The target was an ABM domain-containing protein from Oscillospiraceae.

Target sequence: MLLLSVKYTARPGGGEKFVREITDSGILDAVRAEDGCISYDYYFSAESPDTVLLIEKWASPEQQEAHIQSAHMAELMNIKEKYILNTAVEKVVL

Starting antibody Fv, with each chain numbered sequentially: VH: EVKLEESGGGLVQAGGSMKLSCVASGFEFSKFYMNWVRQSPEKGLEWVAEIRTKHKNYATHYAESVKGRFSISRDDSRSTVYLQMNNLRAEDTGIYYCTRIVFFLYFSIQYWGQGTSVTVSS VL: DIVLTQSPASLAVSPGQRATISCRPSESIKKDDQYLLNWFQQKPGQPPKLLIYAASFLRSGVPARFTGSGSGTDFSLNIHPMEEDDIAMYFCQQTLRRPFTFGGGTKLEIK

Modelled complex:
């Protein structure tokens, strides 16, 4: 099982817009329907809604690699460009 | 199963022209940037060109060594990327690979075709 | 352009021993907290195959005997234990900015 912690730093006022656009476009539902997606959840920092944490759990590394190559993730990158200044990723094998 | 199949290589005289094709399958081609990379014994691996998606207005980028002579294009309806090569030189000799490079969260996943051989004779 | 200097140009290693290949970019290839360096294996008559991305992340299906490490401008690929199937050319690549550049390659052989 693979866990990813993705921390986004958004432009001022961009954190909630980022998550809303991903949700409203159907990308979030598409990700959660992927084979091997155990969970895929967004959180906002208590100190700032422009600090967004994404926690992902995948059944296998192969399924996570298929995920990042999906068309809906290519579309997510277009949305990310609008709102996100910095991204930090940690990867843990469980 | 991502598949990239290059064609159109062969022997060409210096100063001549050649057009390479790469047919893609196994993914939604129109959503991904496409690239050409070449390999020669003397210069090794060299990135040559990139073409972006419709969302990016099909923007193109070229290595300085081919700028003004090579033109990358794509046909999304045919899942095909092209490389038009003009005013060919001996140093353009090599194997030309079609590649799909996916950048996501600083992860880089790359698929490469089998390559097509280009020989530029003097 | 970011120049990648690979060393050695050629390396012979006995089976079961450790092979170490170095890659040194001419400048930092860091973006955020990640180093944008890839490692490729190429066997004769085949295209390059991605082994390692982001300096240390193993591509799925690649054996655990391959490890990538390093930071700043000093990176390495380790193969331990060395197997006959590992005879190949090895290349590093940076993807921080265009043109995406490659190292000159290292030929790995059986000693």
């Amino acid at each position: 099982m693979l866990l990813l912690s993705v921390k986004y730093t958004a432009r001022p006022g961009g954190g909630e817009k980022f998550v809303r656009e991903i949700t409203d476009s159907g990308i979030l539902d598409a990700v959660r329907a992927e084979d091997g997606c155990i969970s895929y959840d967004y959180y906002f920092s208590a100190e700032s809604p422009d600090t967004v944490l994404l926690i992902e759990k995948w059944a296998s590394p192969e399924q996570q690699e298929a995920h990042i190559q999906s068309a809906h993730m290519a579309e997510l990158m277009n949305i990310k460009e609008k709102y996100i200044l910095n991204t930090a990723v940690e990867k843990v094998v469980l | 199963e991502v598949k990239l199949e290059e064609s159109g290589g062969g022997l060409v005289q210096a100063g001549g022209s050649m057009k390479l094709s790469c047919v893609a399958s196994g993914f939604e081609f129109s959503k991904f940037y496409m690239n050409w990379v070449r390999q020669s014994p003397e210069k090794g691996l060299e990135w040559v060109a990139e073409i972006r998606t419709k969302h990016k207005n099909y923007a193109t980028h070229y290595a300085e060594s081919v700028k003004g002579r090579f033109s990358i294009s794509r046909d999304d309806s045919r899942s095909t990327v092209y490389l038009q090569m003009n005013n060919l030189r001996a140093e353009d000799t090599g194997i030309y690979y079609c590649t799909r490079i996916v950048f996501f969260l600083y992860f880089s996943i790359q698929y490469w075709g089998q390559g097509t051989s280009v020989t530029v004779s003097s | 352009d970011i120049v990648l200097t690979q060393s050695p140009a050629s390396l012979a290693v006995s089976p079961g021993q450790r092979a170490t290949i170095s890659c040194r970019p001419s400048e930092s290839i860091k973006k955020d907290d990640q180093y944008l360096l890839n490692w490729f294996q190429q066997k004769p008559g085949q295209p390059p195959k991605l082994l390692i991305y982001a300096a240390s992340f193993l591509r799925s299906g690649v054996p655990a005997r391959f490890t990538g490490s390093g930071s700043g401008t000093d990176f390495s690929l380790n193969i331990h234990p060395m197997e006959e199937d590992d005879i190949a050319m090895y290349f590093c690549q940076q993807t921080l900015r265009r043109p995406f550049t490659f190292g000159g390659g290292t030929k790995l052989e059986i000693k």

All structures described here, and every rise, fall or lack of change in affinity, were computed rather than measured.

## Design 1: light-chain S60R

The light-chain edit S60R caused a large fall in predicted affinity. In CDR-L2, Ser60 had rested against target Pro61, Glu62 and Glu65, hydrogen-bonding to Glu65 through both backbone and side chain. Arginine might seem suited to this acidic patch, but the complex could no longer be modelled reliably. The site may have lacked room for so long a side chain.

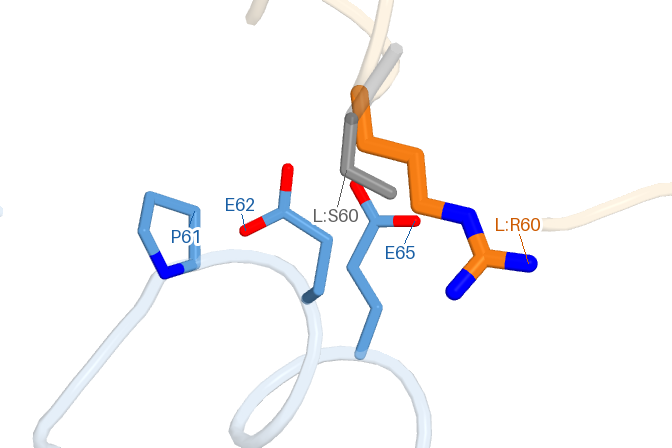
Light-chain S60R is shown near target Pro61, Glu62 and Glu65, with the old side chain in gray, the new one in orange and target residues in blue. Dashes in these pictures mark polar contacts in a single prediction; the text follows the consensus of the predictions, so the two can differ.

## Design 2: heavy-chain R100D and light-chain F57L

When heavy-chain R100D was combined with light-chain F57L, predicted affinity decreased sharply. Heavy-chain Arg100, in CDR-H3, had hydrogen-bonded to target Gln69, and light-chain Phe57, in CDR-L2, had packed against target Lys91. The edits reversed a charge and removed an aromatic ring, but no dependable binding mode emerged, and their effects could not be separated.

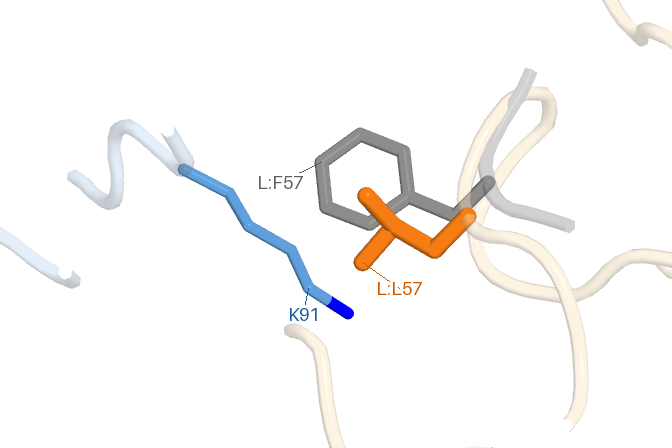
Light-chain F57L is shown beside target Lys91.

## Design 3: heavy-chain I109E

Predicted affinity fell with heavy-chain I109E. Ile109, in CDR-H3, had lain against Ile68 and Gln69 on a target helix. The new complex was too uncertain for contacts to be assigned, although a carboxylate would plausibly be a poor partner for the nonpolar Ile68.

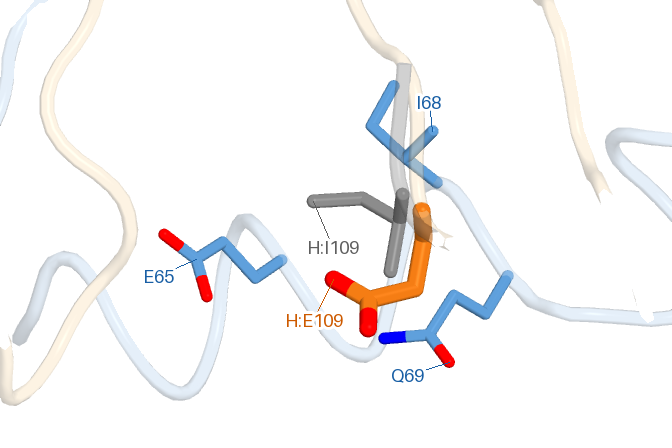
Heavy-chain I109E is shown with target Glu65, Ile68 and Gln69.

## Design 4: heavy-chain L105A and Y111W

The heavy-chain pair L105A and Y111W left predicted affinity essentially unchanged. In CDR-H3, Leu105 had reached target Val6 and Tyr8, whereas alanine touched Thr87 instead, and Trp111 kept the tyrosine's contact with target Gln69. New hydrogen bonds, from heavy-chain Arg100 to the target Gln69 backbone and from light-chain Tyr53 to target Lys91, may have offset lost packing. The starting design remained the running best.

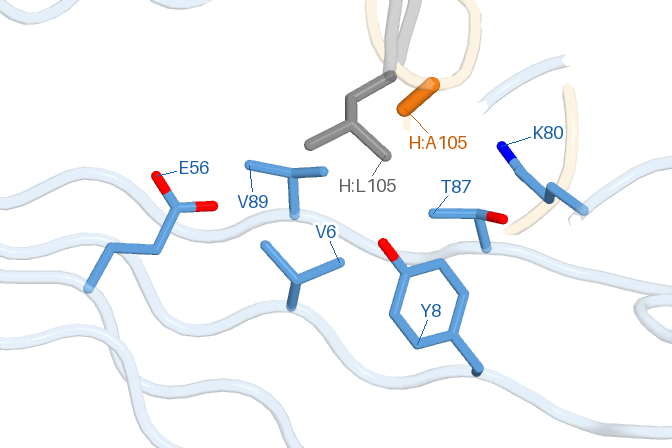
Heavy-chain L105A is shown among target Val6, Tyr8, Lys80, Thr87 and Val89.

## Design 5: heavy-chain F104L and L105F

Exchanging two CDR-H3 neighbours through heavy-chain F104L and L105F made no appreciable difference to predicted affinity. Leu104 retained the phenylalanine's contacts with target Ile68, Met73 and Met77 but lost Leu76. Phe105 kept target Val6 and Tyr8 and added Lys80 and Thr87. This largely hydrophobic surface seemed to accept either arrangement, and neither edit was retained.

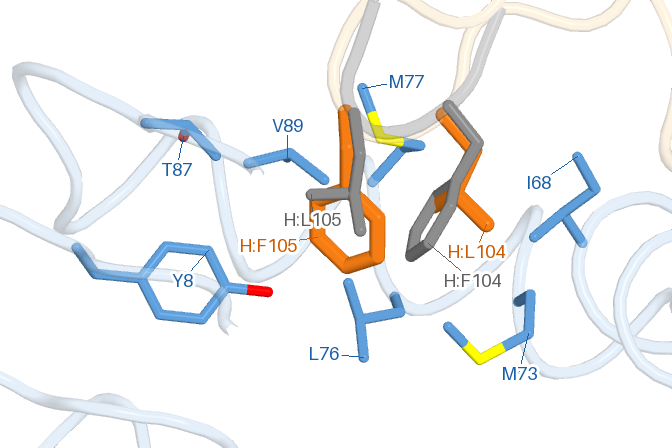
Heavy-chain F104L and L105F are shown with target Tyr8, Ile68, Met73, Leu76, Met77, Thr87 and Val89.

## Design 6: heavy-chain R100L

Heavy-chain R100L produced a steep decrease in predicted affinity. Leucine could not replace the arginine's hydrogen bond to target Gln69, and the antibody's placement became uncertain. Together with design 2, this suggested that the position needed a hydrogen-bond donor, although arginine may also have supported the shape of CDR-H3.

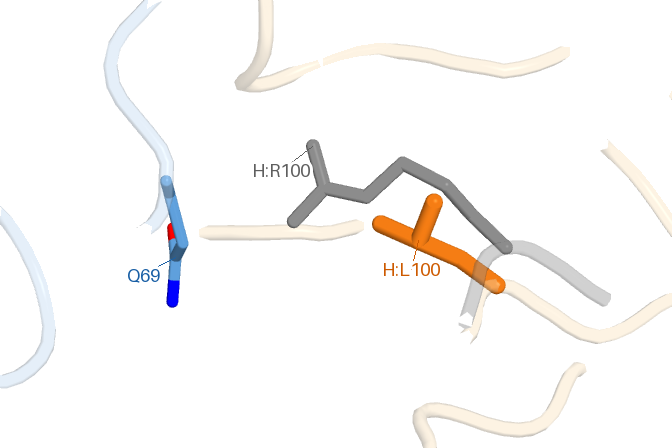
Heavy-chain R100L is shown next to target Gln69.

## Design 7: light-chain F57W

With light-chain F57W, predicted affinity rose. Phe57 had contacted only target Lys91, while tryptophan also covered Leu4 and Val89 on the target's strands. Its broader ring probably buried more nonpolar surface. Light-chain Asp32 also gained a hydrogen bond to target Asn86, and this design became the running best.

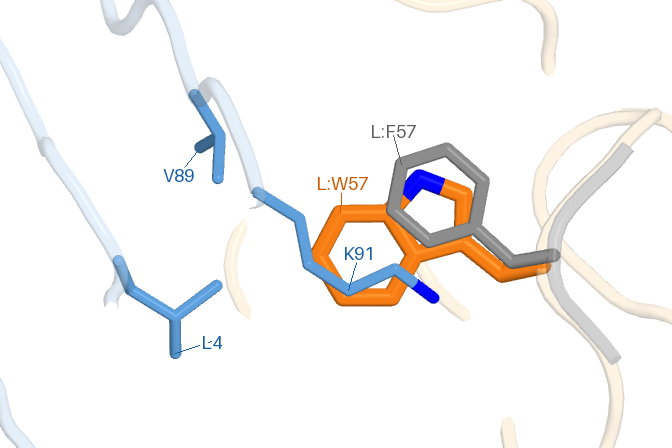
Light-chain F57W is shown with target Leu4, Val89 and Lys91.

## Design 8: heavy-chain F32V and R100Q

Adding heavy-chain F32V and R100Q to the running best decreased predicted affinity. Phe32, in CDR-H1, had packed against target Gln69, Ala71 and Ala74, and Arg100 had hydrogen-bonded to Gln69. Neither shorter replacement maintained a target contact, so glutamine's ability to donate hydrogen bonds was evidently insufficient without arginine's reach or charge. Either edit, or both, could have caused the decrease.

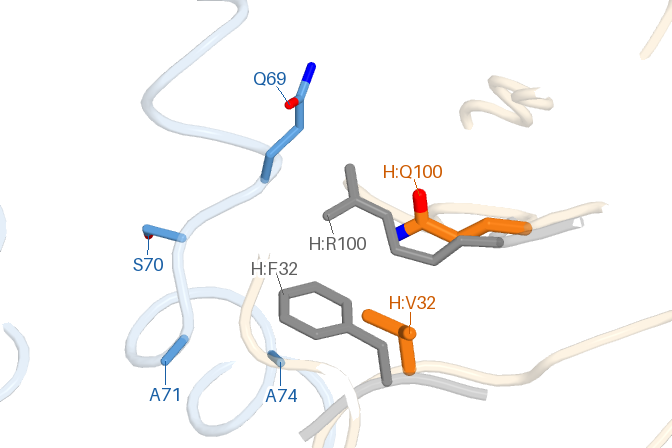
Heavy-chain F32V and R100Q are shown near target Gln69, Ser70, Ala71 and Ala74.

## Design 9: heavy-chain F104W

A large increase in predicted affinity followed heavy-chain F104W. Phenylalanine had contacted target Ile68, Met73 and Met77, whereas tryptophan lay between Ile68 on the helix and Leu4 on a strand. Heavy-chain Leu105 meanwhile gained target Met77 and lost Val6. The larger ring may have filled the space between helix and sheet better, though the contacts alone did not explain the size of the gain. The edit joined light-chain F57W in the running best.

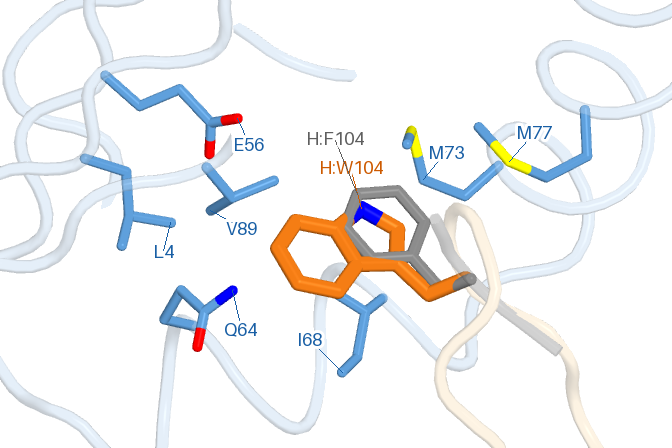
Heavy-chain F104W is shown among target Leu4, Gln64, Ile68, Met73, Met77 and Val89.

## Design 10: heavy-chain F32L

Heavy-chain F32L led to a fall in predicted affinity. Leucine only grazed target Gln69 and Ala74 and lost the phenylalanine's contact with Ala71. As with valine in design 8, a smaller aliphatic side chain appeared unable to cover the patch spanned by the flat ring.

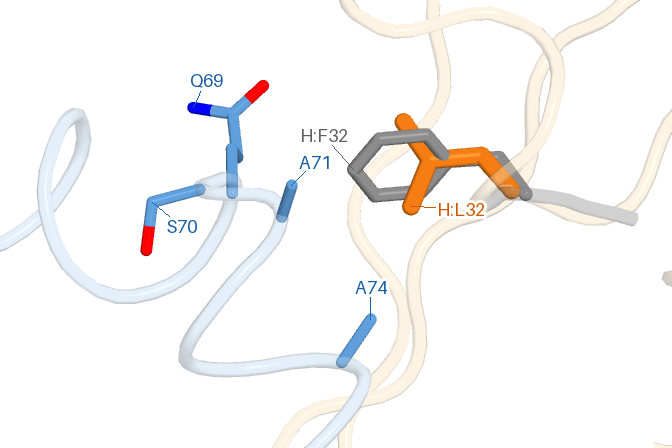
Heavy-chain F32L is shown with target Gln69, Ser70, Ala71 and Ala74.

## Design 11: light-chain D32H

After light-chain D32H, predicted affinity fell markedly. In CDR-L1, Asp32 had hydrogen-bonded to both target Asn86 and the backbone of Thr87. Histidine preserved the Asn86 contacts but lost the backbone bond. A compact carboxylate accepts hydrogen bonds well and probably suited this stretch of strand better than an imidazole ring.

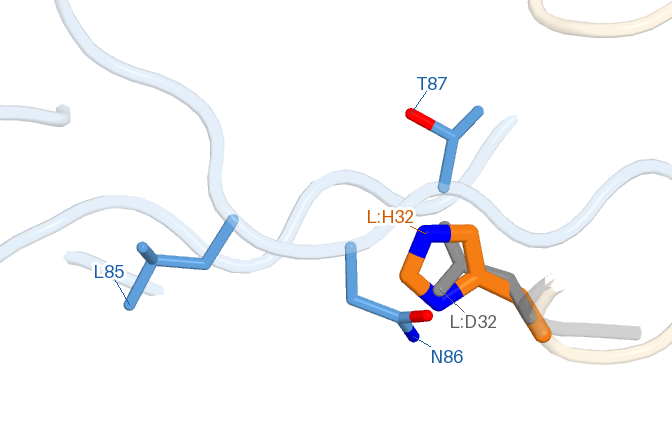
Light-chain D32H is shown beside target Leu85, Asn86 and Thr87.

## Design 12: light-chain Y53N

The light-chain framework edit Y53N decreased predicted affinity. Tyr53 had only brushed target Glu65 and Ile68, and asparagine made no lasting contact. Further away, light-chain Asp32 and Asp33 lost their hydrogen bonds to the backbone of target Thr87 and Val89, respectively, although heavy-chain Tyr106 gained one to Thr87. The tyrosine may therefore have helped indirectly, by positioning the binding loops.

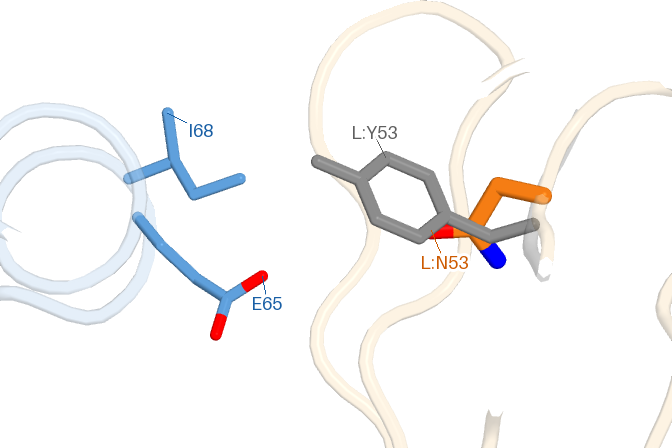
Light-chain Y53N is shown near target Glu65 and Ile68.

## Design 13: heavy-chain F103M and light-chain S60H

Heavy-chain F103M together with light-chain S60H brought a large decrease in predicted affinity. Heavy-chain Met103, in CDR-H3, skimmed target Met77 just as phenylalanine had. Light-chain His60 kept its backbone hydrogen bond to target Glu65 but exchanged the serine's side-chain bond to Glu65 for one to Glu62. The result agreed with design 1 in suggesting that bulk was unwelcome there, but the histidine's effect was not isolated.

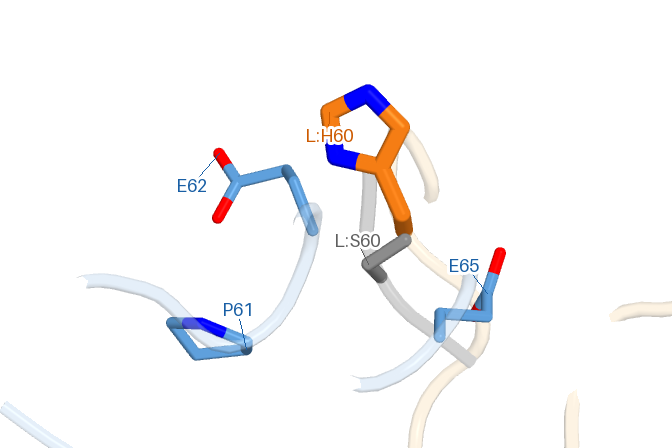
Light-chain S60H is shown with target Pro61, Glu62 and Glu65.

## Design 14: heavy-chain F103Y

Predicted affinity decreased with heavy-chain F103Y. Both rings made only marginal contact with target Met77, and heavy-chain Tyr111 even gained a hydrogen bond to target Gln69. The contacts offered no explanation for the loss.

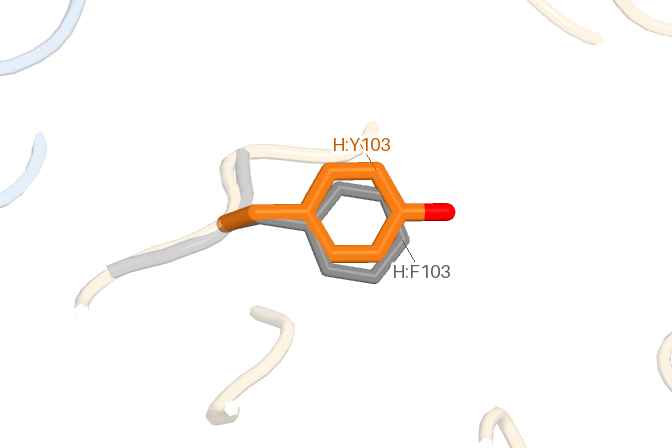
Heavy-chain F103Y is shown with no target residue close enough to be drawn.

## Design 15: heavy-chain I109F and light-chain Y53M

Combining heavy-chain I109F with light-chain Y53M made predicted affinity fall. Heavy-chain Phe109 added target Glu65 to the isoleucine's contacts with Ile68 and Gln69, while light-chain Met53 lost the tyrosine's faint contacts. Elsewhere, heavy-chain Trp104 lost target Leu4, heavy-chain Leu105 lost target Met77 and Lys80, and heavy-chain Glu28 approached the like-charged target Glu75. Either edit might have shifted the antibody enough to loosen its central packing.

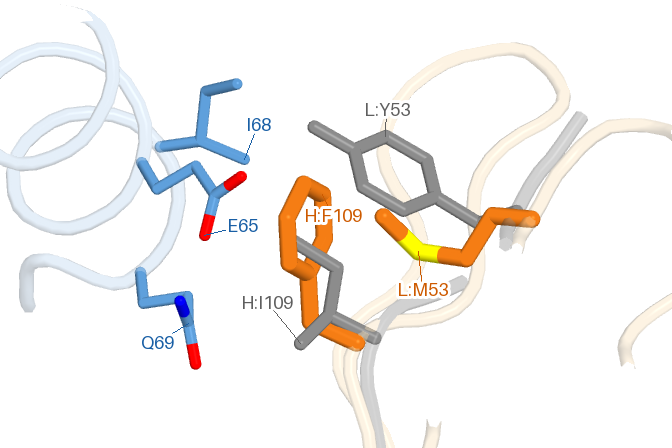
Heavy-chain I109F and light-chain Y53M are shown with target Glu65, Ile68 and Gln69.

## Design 16: heavy-chain V102F

Heavy-chain V102F resulted in a decrease in predicted affinity. Val102, in CDR-H3, had rested on target Gln69, whereas phenylalanine reached Ile68 and Ala74. Heavy-chain Lys31 and Phe32 both lost contact with target Ala71, suggesting that the added bulk displaced CDR-H1. A new hydrogen bond from light-chain Gln34 to the target Val89 backbone did not appear to compensate.

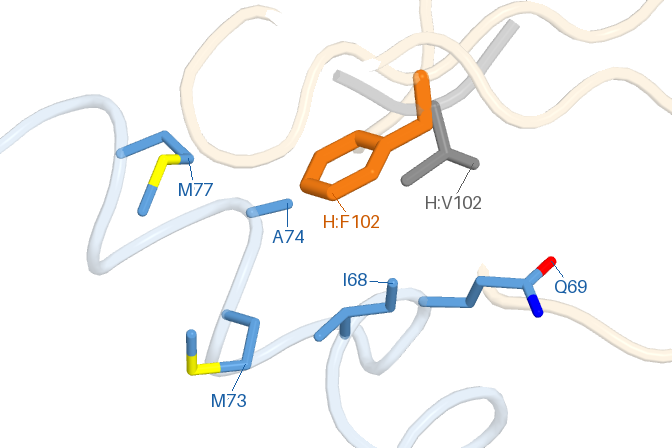
Heavy-chain V102F is shown among target Ile68, Gln69, Met73, Ala74 and Met77.

## Design 17: heavy-chain K56H and F103K

With heavy-chain K56H and F103K, predicted affinity increased. In CDR-H2, His56 replaced the lysine's salt bridge to target Glu81 with a hydrogen bond and packing against the same residue. Lys103 remained at the margin of target Met77, and heavy-chain Tyr106 gained a hydrogen bond to the target Thr87 backbone. Closer pairing with Glu81, or a charged side chain at the interface rim, may have helped, but neither edit was tested alone. Both were carried into the running best.

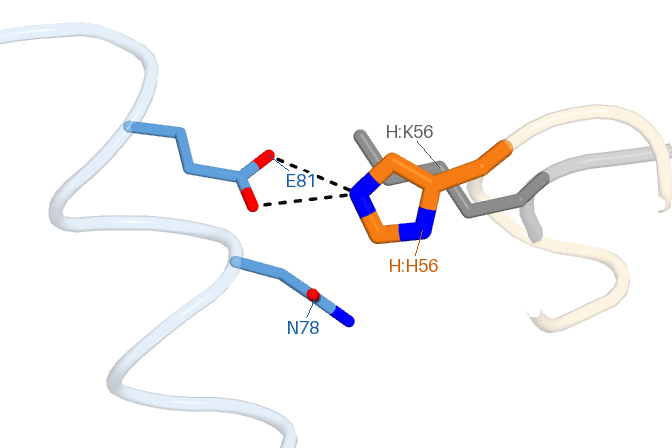
Heavy-chain K56H is shown with target Asn78 and Glu81.

## The final design and the target's preferences

Design 17 was the best overall, carrying light-chain F57W and heavy-chain K56H, F103K and F104W. Its interface was modelled with confidence, and its predicted affinity was far above that of the starting design.

Final sequence: VH: EVKLEESGGGLVQAGGSMKLSCVASGFEFSKFYMNWVRQSPEKGLEWVAEIRTKHHNYATHYAESVKGRFSISRDDSRSTVYLQMNNLRAEDTGIYYCTRIVKWLYFSIQYWGQGTSVTVSS VL: DIVLTQSPASLAVSPGQRATISCRPSESIKKDDQYLLNWFQQKPGQPPKLLIYAASWLRSGVPARFTGSGSGTDFSLNIHPMEEDDIAMYFCQQTLRRPFTFGGGTKLEIK

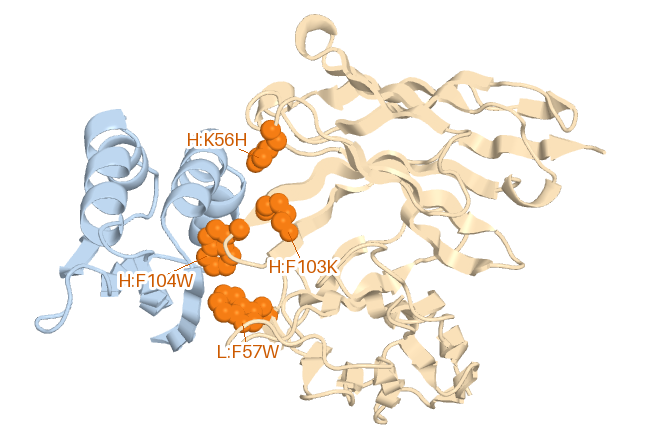
The whole final complex is shown with the target in pale blue, the binder in pale orange and the side chains that differ from the start as orange spheres.

The predictions favored broad aromatic side chains over the target's nonpolar surface, with heavy-chain Trp104 against Leu4 and Ile68 and light-chain Trp57 across Leu4, Val89 and Lys91. Around target Ile68, Gln69 and Ala74, they favored an aromatic heavy-chain Phe32 and the compact, nonpolar heavy-chain Val102 and Ile109. Heavy-chain position 105 appeared more tolerant, and histidine at heavy-chain 56, facing target Glu81, was supported only in combination with lysine at 103.

The polar anchors were best preserved: a long donor, heavy-chain Arg100, for target Gln69; a short acceptor, light-chain Asp32, for target Asn86 and Thr87; and the small light-chain Ser60 beside target Glu65, which also formed a salt bridge with light-chain Arg59. The predictions argued against replacing these anchors or light-chain Tyr53, shrinking heavy-chain Phe32, enlarging heavy-chain Val102, or placing an acid against target Ile68.